Target, an HPt domain-containing protein from Betaproteobacteria: MSQAVFLSMAKAIDYLGDPSNAQQLLGTLESTLETEVPSIAAAIESQDFSHLQKIWHQLKGFAPVFCHDQLVAEIVQTETLCKRIQLQEEQSAALNASAQLLIHLQELLTEVKAQRAS

Starting binder, a 122-residue nanobody: EVQLVESGGGLVQPGGSLRLSCAASGFTFEKYSMSWVRQAPGKGLEWVADIDFVDGDGYYVDSVKGRFTISRDNAKKSLYLQMNSLRAEDTAVYYCARGGFRWFFEELLGHRGQGTLVTVSS

This is the structural model for those sequences.
């Protein structure tokens, strides 16, 4: 009965043209997320906003293919927060948004793994 | 039906310019980042540039920074690549693709056009 909160197989199938190609993308997505989740966590801990912005840009580029619109919007907003930091008080908002997005990406990874299991 | 049709390629001398166009149909163009990728003779695919769907920021592979400019016109559902100061190593088939991926996932290129050939030769 549960539906994926972040992963949309319907969007992926629509984008790639068939379910087999969409299923293959999940394997690549799982590998990518497993690599990037620790990298994001490290960048948050070191407050490396330039590195965070680059990671979020890359996610923004492919998330519309397989993520529901609310996660896509969160990625866009979080990247913007990291990109536009000019004042010290803006750092706190960018870090909070990045930490929340990391939690949601970990949930996305769980959903991807569940979709790949038969 | 999703369609991407590239045009504007041709033969040009080093230092010359070309402007590539990509006409898109069959999807909500303004909701997607768009990219240009290229394949040089005998080589694999290389990401060249992407443009996001929010603020229109362009991102480029280092070898083309300062020479190429990616742009889009959402009203015309079109993507462009202005290529200046062309070099022999820019010789490739250039493809327009839906999505913006510096992390180049070959699976995401299932909706690319047929490409347009750019030849830079003296």
């Amino acid at each position: 009965m549960s539906q994926a909160v972040f992963l949309s197989m319907a969007k992926a199938i629509d984008y790639l043209g068939d379910p087999s190609n969409a299923q293959q993308l999940l394997g690549t997505l799982e590998s990518t997320l497993e690599t990037e989740v620790p990298s994001i966590a490290a960048a948050i801990e070191s407050q490396d906003f330039s590195h965070l912005q680059k990671i979020w840009h890359q996610l923004k580029g492919f998330a519309p293919v397989f993520c529901h619109d609310q996660l896509v919007a969160e990625i866009v907003q979080t990247e913007t927060l990291c990109k536009r930091i000019q004042l010290q008080e803006e750092q706190s908002a960018a870090l909070n948004a990045s930490a929340q997005l990391l939690i949601h990406l970990q949930e996305l990874l769980t959903e991807v793994k569940a979709q790949r299991a038969s | 039906e999703v369609q991407l049709v590239e045009s504007g390629g041709g033969l040009v001398q080093p230092g010359g310019s070309l402007r590539l166009s990509c006409a898109a149909s069959g999807f909500t163009f303004e909701k997607y980042s768009m990219s240009w990728v290229r394949q040089a003779p005998g080589k694999g695919l290389e990401w060249v540039a992407d443009i996001d769907f929010v603020d229109g920021d362009g991102y480029y592979v280092d070898s083309v920074k300062g020479r190429f400019t990616i742009s889009r016109d959402n009203a015309k559902k079109s993507l462009y690549l202005q290529m200046n100061s062309l070099r022999a190593e820019d010789t490739a088939v250039y493809y327009c693709a839906r999505g913006g991926f510096r992390w180049f996932f070959e699976e995401l290129l299932g909706h690319r056009g047929q490409g347009t050939l750019v030849t830079v030769s003296s």

The site lies across the target's helices. The nanobody's CDR2 loop faces a largely polar patch around target H57, K60 and K83, while CDR3 runs over target G61 toward a greasier surface including Y15, L25 and F62. Numbering is sequential along each chain, not an antibody scheme. All structures and outcomes here are computed, so experiments could tell a different story.

## Round 1: E107V

Binder E107, in CDR3, rests against target L25 and T28 and hydrogen-bonds to T28. What happens with a small, nonpolar valine there?

Result: Predicted binding is about the same, and the working design stays as it is. V107 keeps only the contact with target L25, suggesting that the hydrogen bond contributes little.

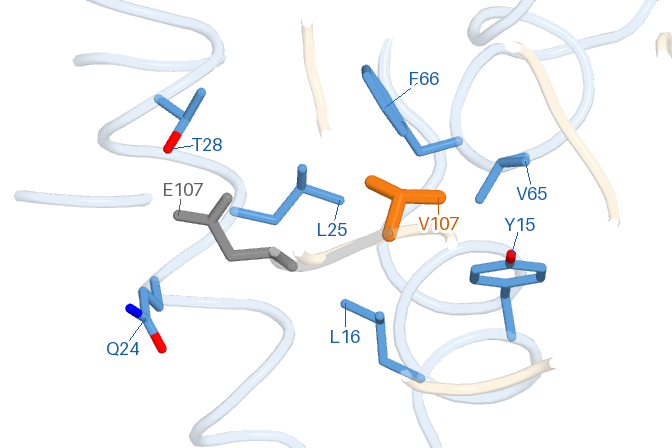
E107V near target L25 and T28, with the old side chain gray, the new one orange and target residues blue. Dashes in these pictures mark polar contacts in a single prediction; only those that persist from model to model count as bonds in the text.

## Round 2: D57I, R98Q, E107Q, L108Q

Binder D57 forms a salt bridge with target K83. Binder R98 and L108 both touch target Y15 and make backbone hydrogen bonds to it, while E107 meets target L25 and T28. How do an isoleucine and three glutamines compare?

Result: Predicted affinity is lower, and the mutations are dropped. The variant cannot be placed reliably on the target. Losing a charge pair and leucine's nonpolar surface may matter, but the effects cannot be separated.

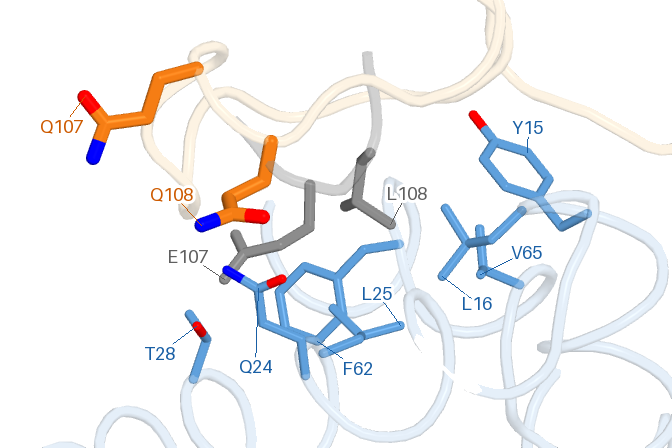
L108Q and E107Q, overlaid on the earlier design's pose, near target Y15, L25 and T28.

## Round 3: G99A

Binder G99, in CDR3, only grazes target G61. What does adding a methyl group do?

Result: Predicted affinity is essentially unchanged, so glycine stays. A99 brushes target Y15, G61 and V65, while binder F53 loses contact with target P64. A methyl seems to fit without adding much.

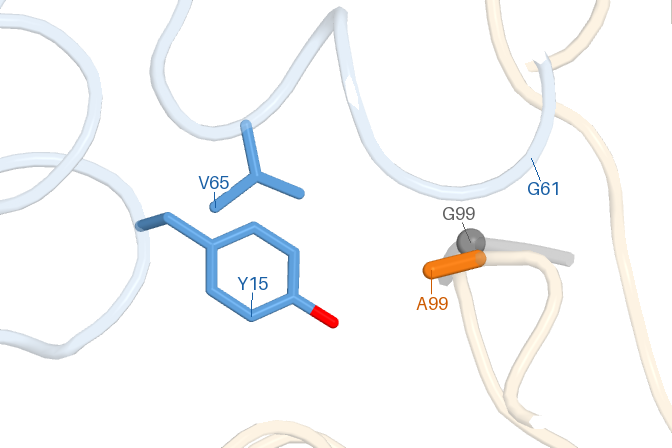
G99A beside target Y15, G61 and V65.

## Round 4: G99K

The same glycine, lightly touching target G61, now becomes lysine. How does a long, charged side chain fare?

Result: This is a poorer predicted binder, with no dependable binding geometry, and it is set aside. Since alanine is tolerated, lysine probably brings too much bulk or an awkwardly buried charge.

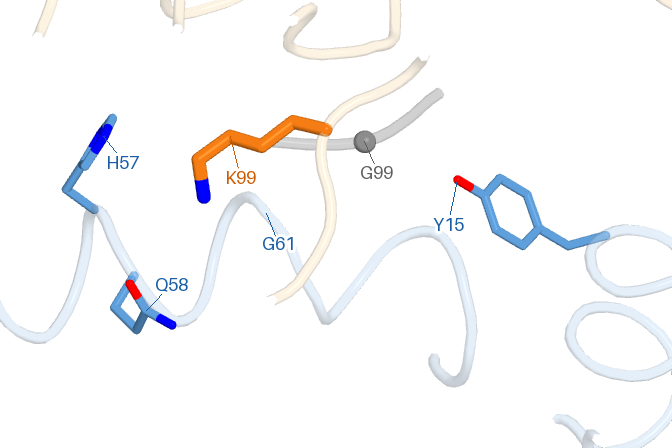
G99K with target Y15, H57, Q58 and G61.

## Round 5: E107D

Binder E107 reaches both target L25 and T28. What if it keeps its charge but is one carbon shorter?

Result: Predicted binding holds about level, and the working design is unchanged. D107 retains the hydrogen bond to target T28 but leaves L25, and binder F104 picks up target L29. Together with the valine result, this suggests a forgiving position.

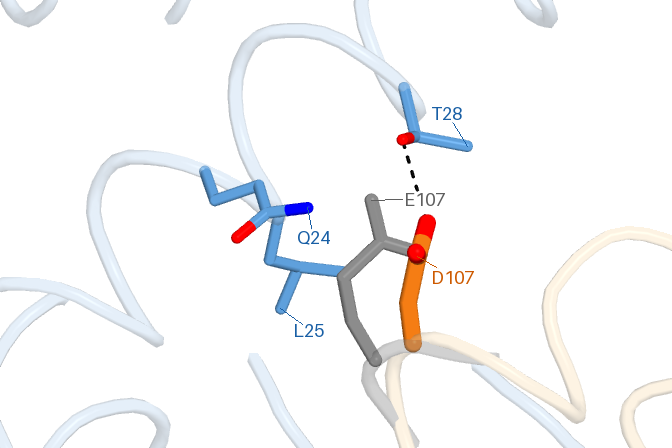
E107D next to target Q24, L25 and T28.

## Round 6: F53H, D55S, F105S, H111N

In CDR2, F53 lies against target K60, P64 and V76, and D55 pairs with target K83. In CDR3, F105 covers target T28, T32 and F62, while H111 touches target Y15 and L16 and bonds to the Y15 backbone. What follows when all four become smaller polar residues?

Result: Predicted binding is far weaker, and the set is rejected. No trustworthy pose emerges. Removing two phenyl rings and a salt bridge together is a plausible cause.

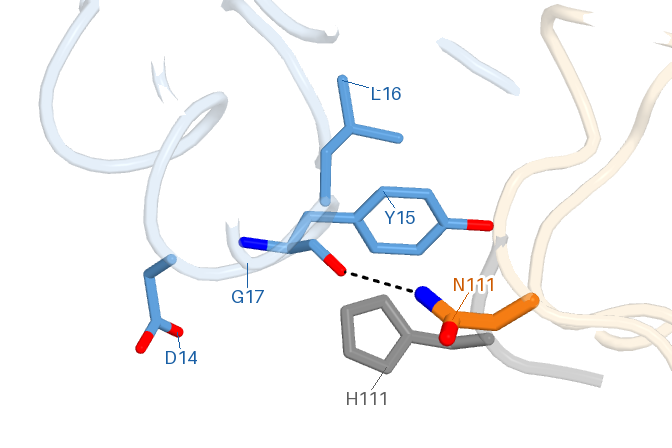
H111N near target D14, Y15, L16 and G17.

## Round 7: F53I, Y59V, G100A

Binder F53 contacts target K60, P64 and V76, binder Y59 leans on target H57, and binder G100 shares a backbone-to-backbone hydrogen bond with target G61. How do three aliphatic replacements perform?

Result: The variant is expected to be a weaker binder and is not kept. Its placement is uncertain. The branched side chains may cover less surface than the rings, or alanine may crowd the close approach of the backbones.

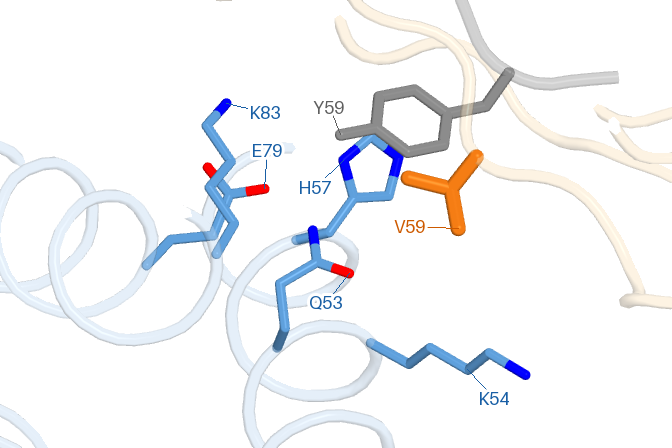
Y59V among target Q53, H57 and E79.

## Round 8: D52P, Y59H, W103Q

Binder D52 makes a salt bridge with target K60, and Y59 touches target H57. In CDR3, W103 spans target T32, E36, I55, Q58, L59 and F62, hydrogen-bonding to Q58. What comes of changing all three?

Result: Predicted affinity is much lower, so the working design stands. The modelled complex is too uncertain to read contacts from. Proline removes a charge and may distort CDR2, though any of the mutations could contribute.

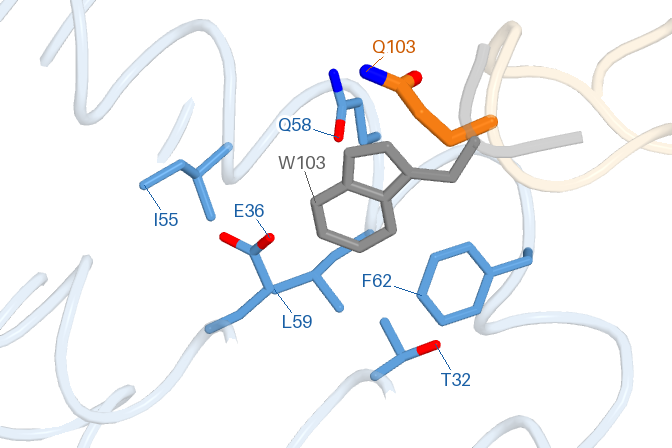
W103Q, superimposed on the earlier design's pose, with target T32, E36, Q58 and F62.

## Round 9: Y59W

Binder Y59 sets its ring against target H57. Does a larger ring make a difference?

Result: Predicted binding is much the same, and tyrosine remains. W59 touches target K54 and H57 and hydrogen-bonds to H57. Binder F101 also gains target Y15, and binder F104 gains target L29. The extra contacts bring no clear benefit.

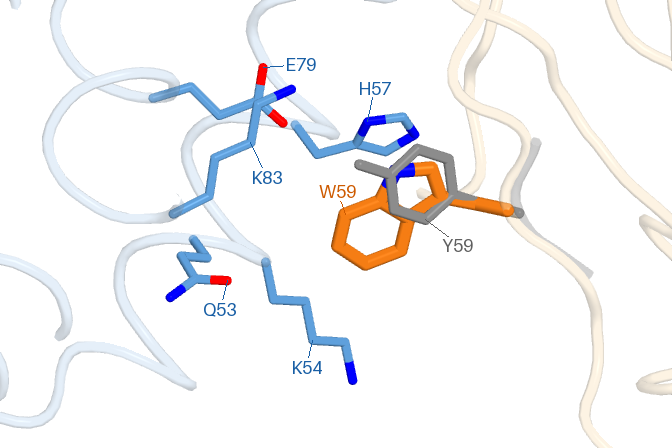
Y59W beside target Q53, K54 and H57.

## Round 10: W103L, E107L, G110V

Binder W103 has its broad footprint around target Q58 and F62, E107 meets target L25 and T28, and G110 has no consistent partner. What do two leucines and a valine do to CDR3?

Result: This is a better predicted binder, and it becomes the working design. L103 keeps target E36 and Q58, L107 touches target L25, and V110 reaches target L16. Binder F104 and E106 gain target L29 and L25 respectively, while binder L108 lets go of target Y15 and L25. The loop appears to resettle on the nonpolar surface, although no single mutation can take the credit.

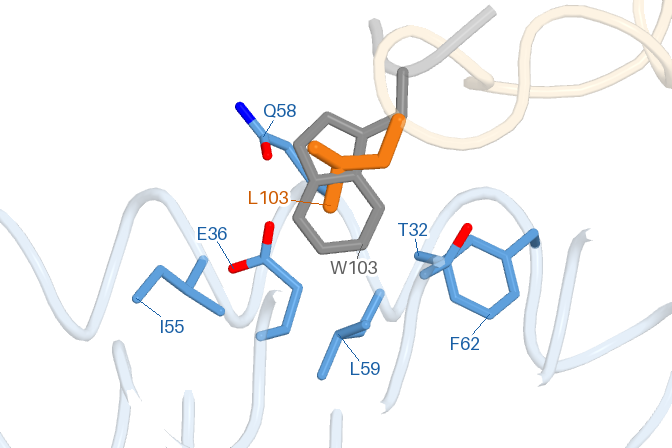
W103L with target T32, E36, Q58 and F62.

## Round 11: E30D, S33E, F53W, R102E

In CDR1, E30 makes no lasting contact and S33 just skims target G61. Binder F53 now rests on target K60 and P64, and R102 on target Q58. How does a more acidic binder with a larger ring at 53 fare?

Result: Predicted affinity is higher, and all four mutations carry forward. E33 hydrogen-bonds to target H57 and lies against K60 and G61. W53 contacts target K60, V72 and V76, E102 bonds to target Q58, and D30 still has no steady partner. Added negative charge may suit the nearby basic residues, and tryptophan the two valines, but neither is tested alone.

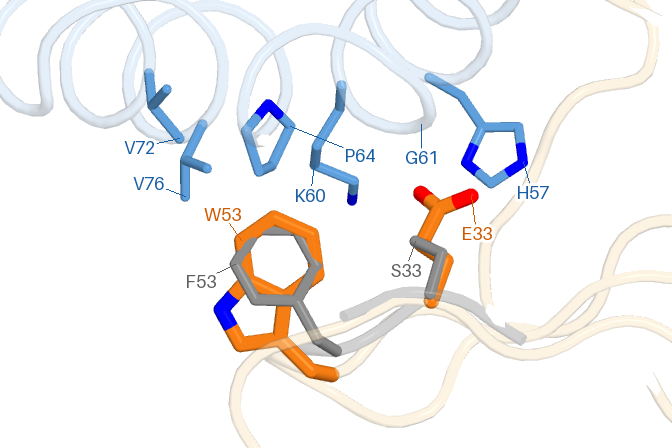
F53W and S33E facing target H57, K60, V72 and V76.

## Round 12: V54I, G100A, F101Y, F104L

Binder V54 touches target V76, and G100 now only brushes target Q58, G61 and F62. Binder F101 contacts target Y15, G61, F62 and V65, while F104 nestles among target L25, T28, L29, F62 and F66. What is the effect of four conservative swaps?

Result: Predicted binding is weaker, and none is retained. I54 and A100 change little in their contacts. Y101 hydrogen-bonds to target Y15 and the G61 backbone but loses V65, and L104 touches only target T28, T32 and F62. Binder E33 also loses its bond to target H57. Reduced nonpolar packing may outweigh the new hydrogen bonds.

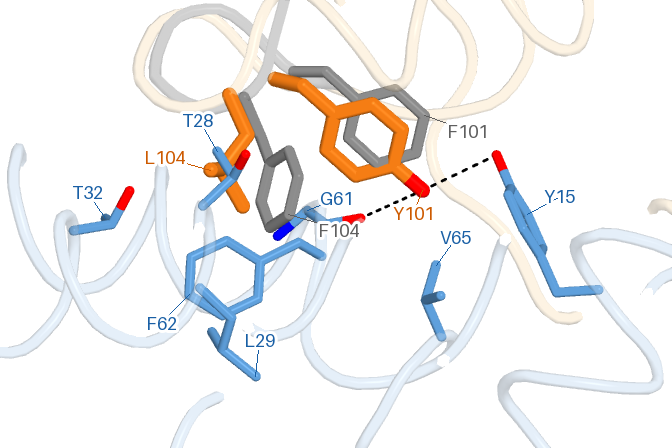
F104L and F101Y near target Y15, T28, G61 and F62.

## Round 13: H111W

In the working design, binder H111 simply sits against target Y15. What does tryptophan do in its place?

Result: The variant is a poorer predicted binder, so histidine stays. W111 still touches target Y15 and adds a hydrogen bond to its backbone. These contacts do not explain the decline.

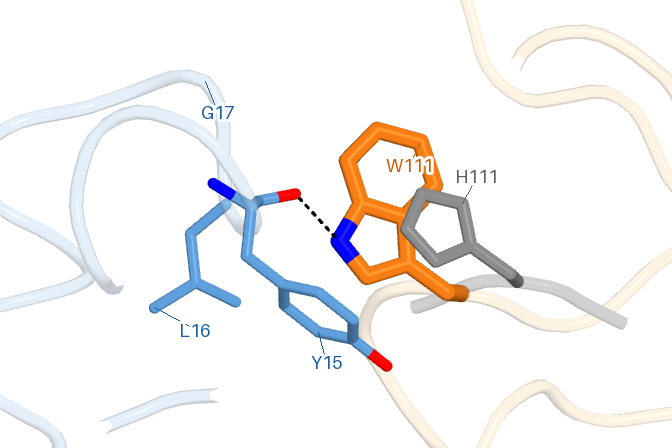
H111W beside target Y15, L16 and G17.

## Round 14: D50Y, R98M, E106Y, V110F

Binder D50 hydrogen-bonds to target H57, and R98 lies along target Y15. Binder E106 touches target L25 and bonds to T28, while V110 meets target Y15 and L16. How does the interface respond to three aromatic rings and a methionine?

Result: The variant is expected to be a much weaker binder and is discarded. With no reliable pose to inspect, crowding and lost hydrogen bonds are only possible explanations.

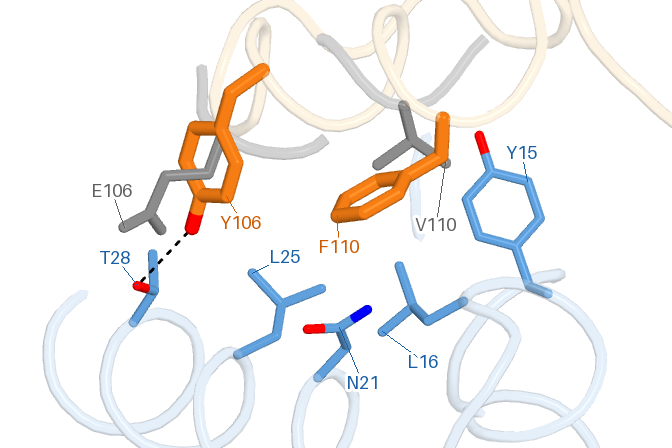
E106Y and V110F with target Y15, L16, L25 and T28.

## Round 15: H111M

Binder H111 has target Y15 as its one partner. How does flexible methionine compare with the ring?

Result: Predicted affinity is lower, and the mutation is left behind. M111 keeps the contact, but binder F101 loses target V65 and binder F104 loses target L25. As tryptophan also does worse, the compact, polar histidine may suit this spot better than a greasier residue.

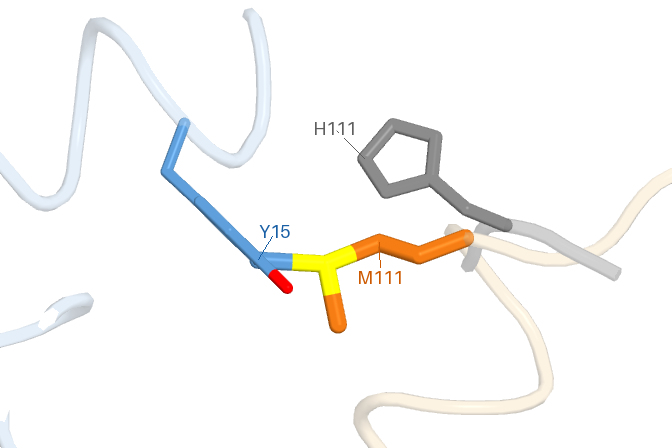
H111M next to target Y15.

## Round 16: F101S

Binder F101 lays its ring against target Y15, G61, F62 and V65. What happens when it shrinks to serine?

Result: Predicted binding is far stronger, and F101S joins the working design. S101 sits against target Q58 and G61, hydrogen-bonding to both the side chain and backbone of Q58. Binder G100 regains its backbone bond with target G61, and binder L107 reaches target F62 and F66. The ring, for all its contacts, probably kept the loop from seating closely.

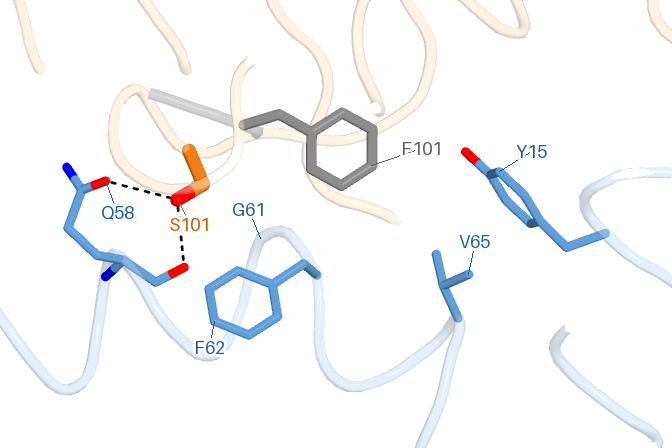
F101S among target Y15, Q58, G61, F62 and V65.

## The final design

The best design carries E30D, S33E, F53W, F101S, R102E, W103L, E107L and G110V. It is a far better predicted binder than the start, with a confidently modelled interface.

Its sequence: EVQLVESGGGLVQPGGSLRLSCAASGFTFDKYEMSWVRQAPGKGLEWVADIDWVDGDGYYVDSVKGRFTISRDNAKKSLYLQMNSLRAEDTAVYYCARGGSELFFELLLVHRGQGTLVTVSS

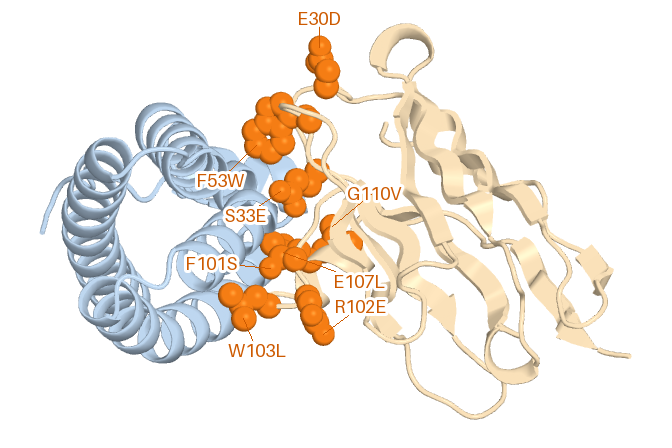
The whole final complex, with the target pale blue, the binder pale orange and side chains that differ from the start as orange spheres.

## What this target wants

On the polar side, the predictions favor acidic binder residues. E33 and D50 hydrogen-bond to target H57, while D52, D55 and D57 share salt bridges to target K60, K83 and R84. Beside them, a large aromatic at binder 53 covers target P64, V72 and V76, and binder Y59 rests on target H57. Much of this evidence comes from grouped mutations.

At the centre, the predictions favor small residues at binder 99 to 101, which seem to let CDR3 approach target Q58 and G61. Serine at 101 is the one gain traced to a single mutation. Further along, nonpolar side chains do most of the packing: binder F104 and L107 around target F62 and F66, L103 beside target T32, and V110 on target Y15 and L16.

The predictions argue against lysine at binder 99, tryptophan or methionine at 111, and removing several rings and charge pairs at once. They also caution against judging a side chain by its own contacts, since a smaller one may let its neighbours fit better.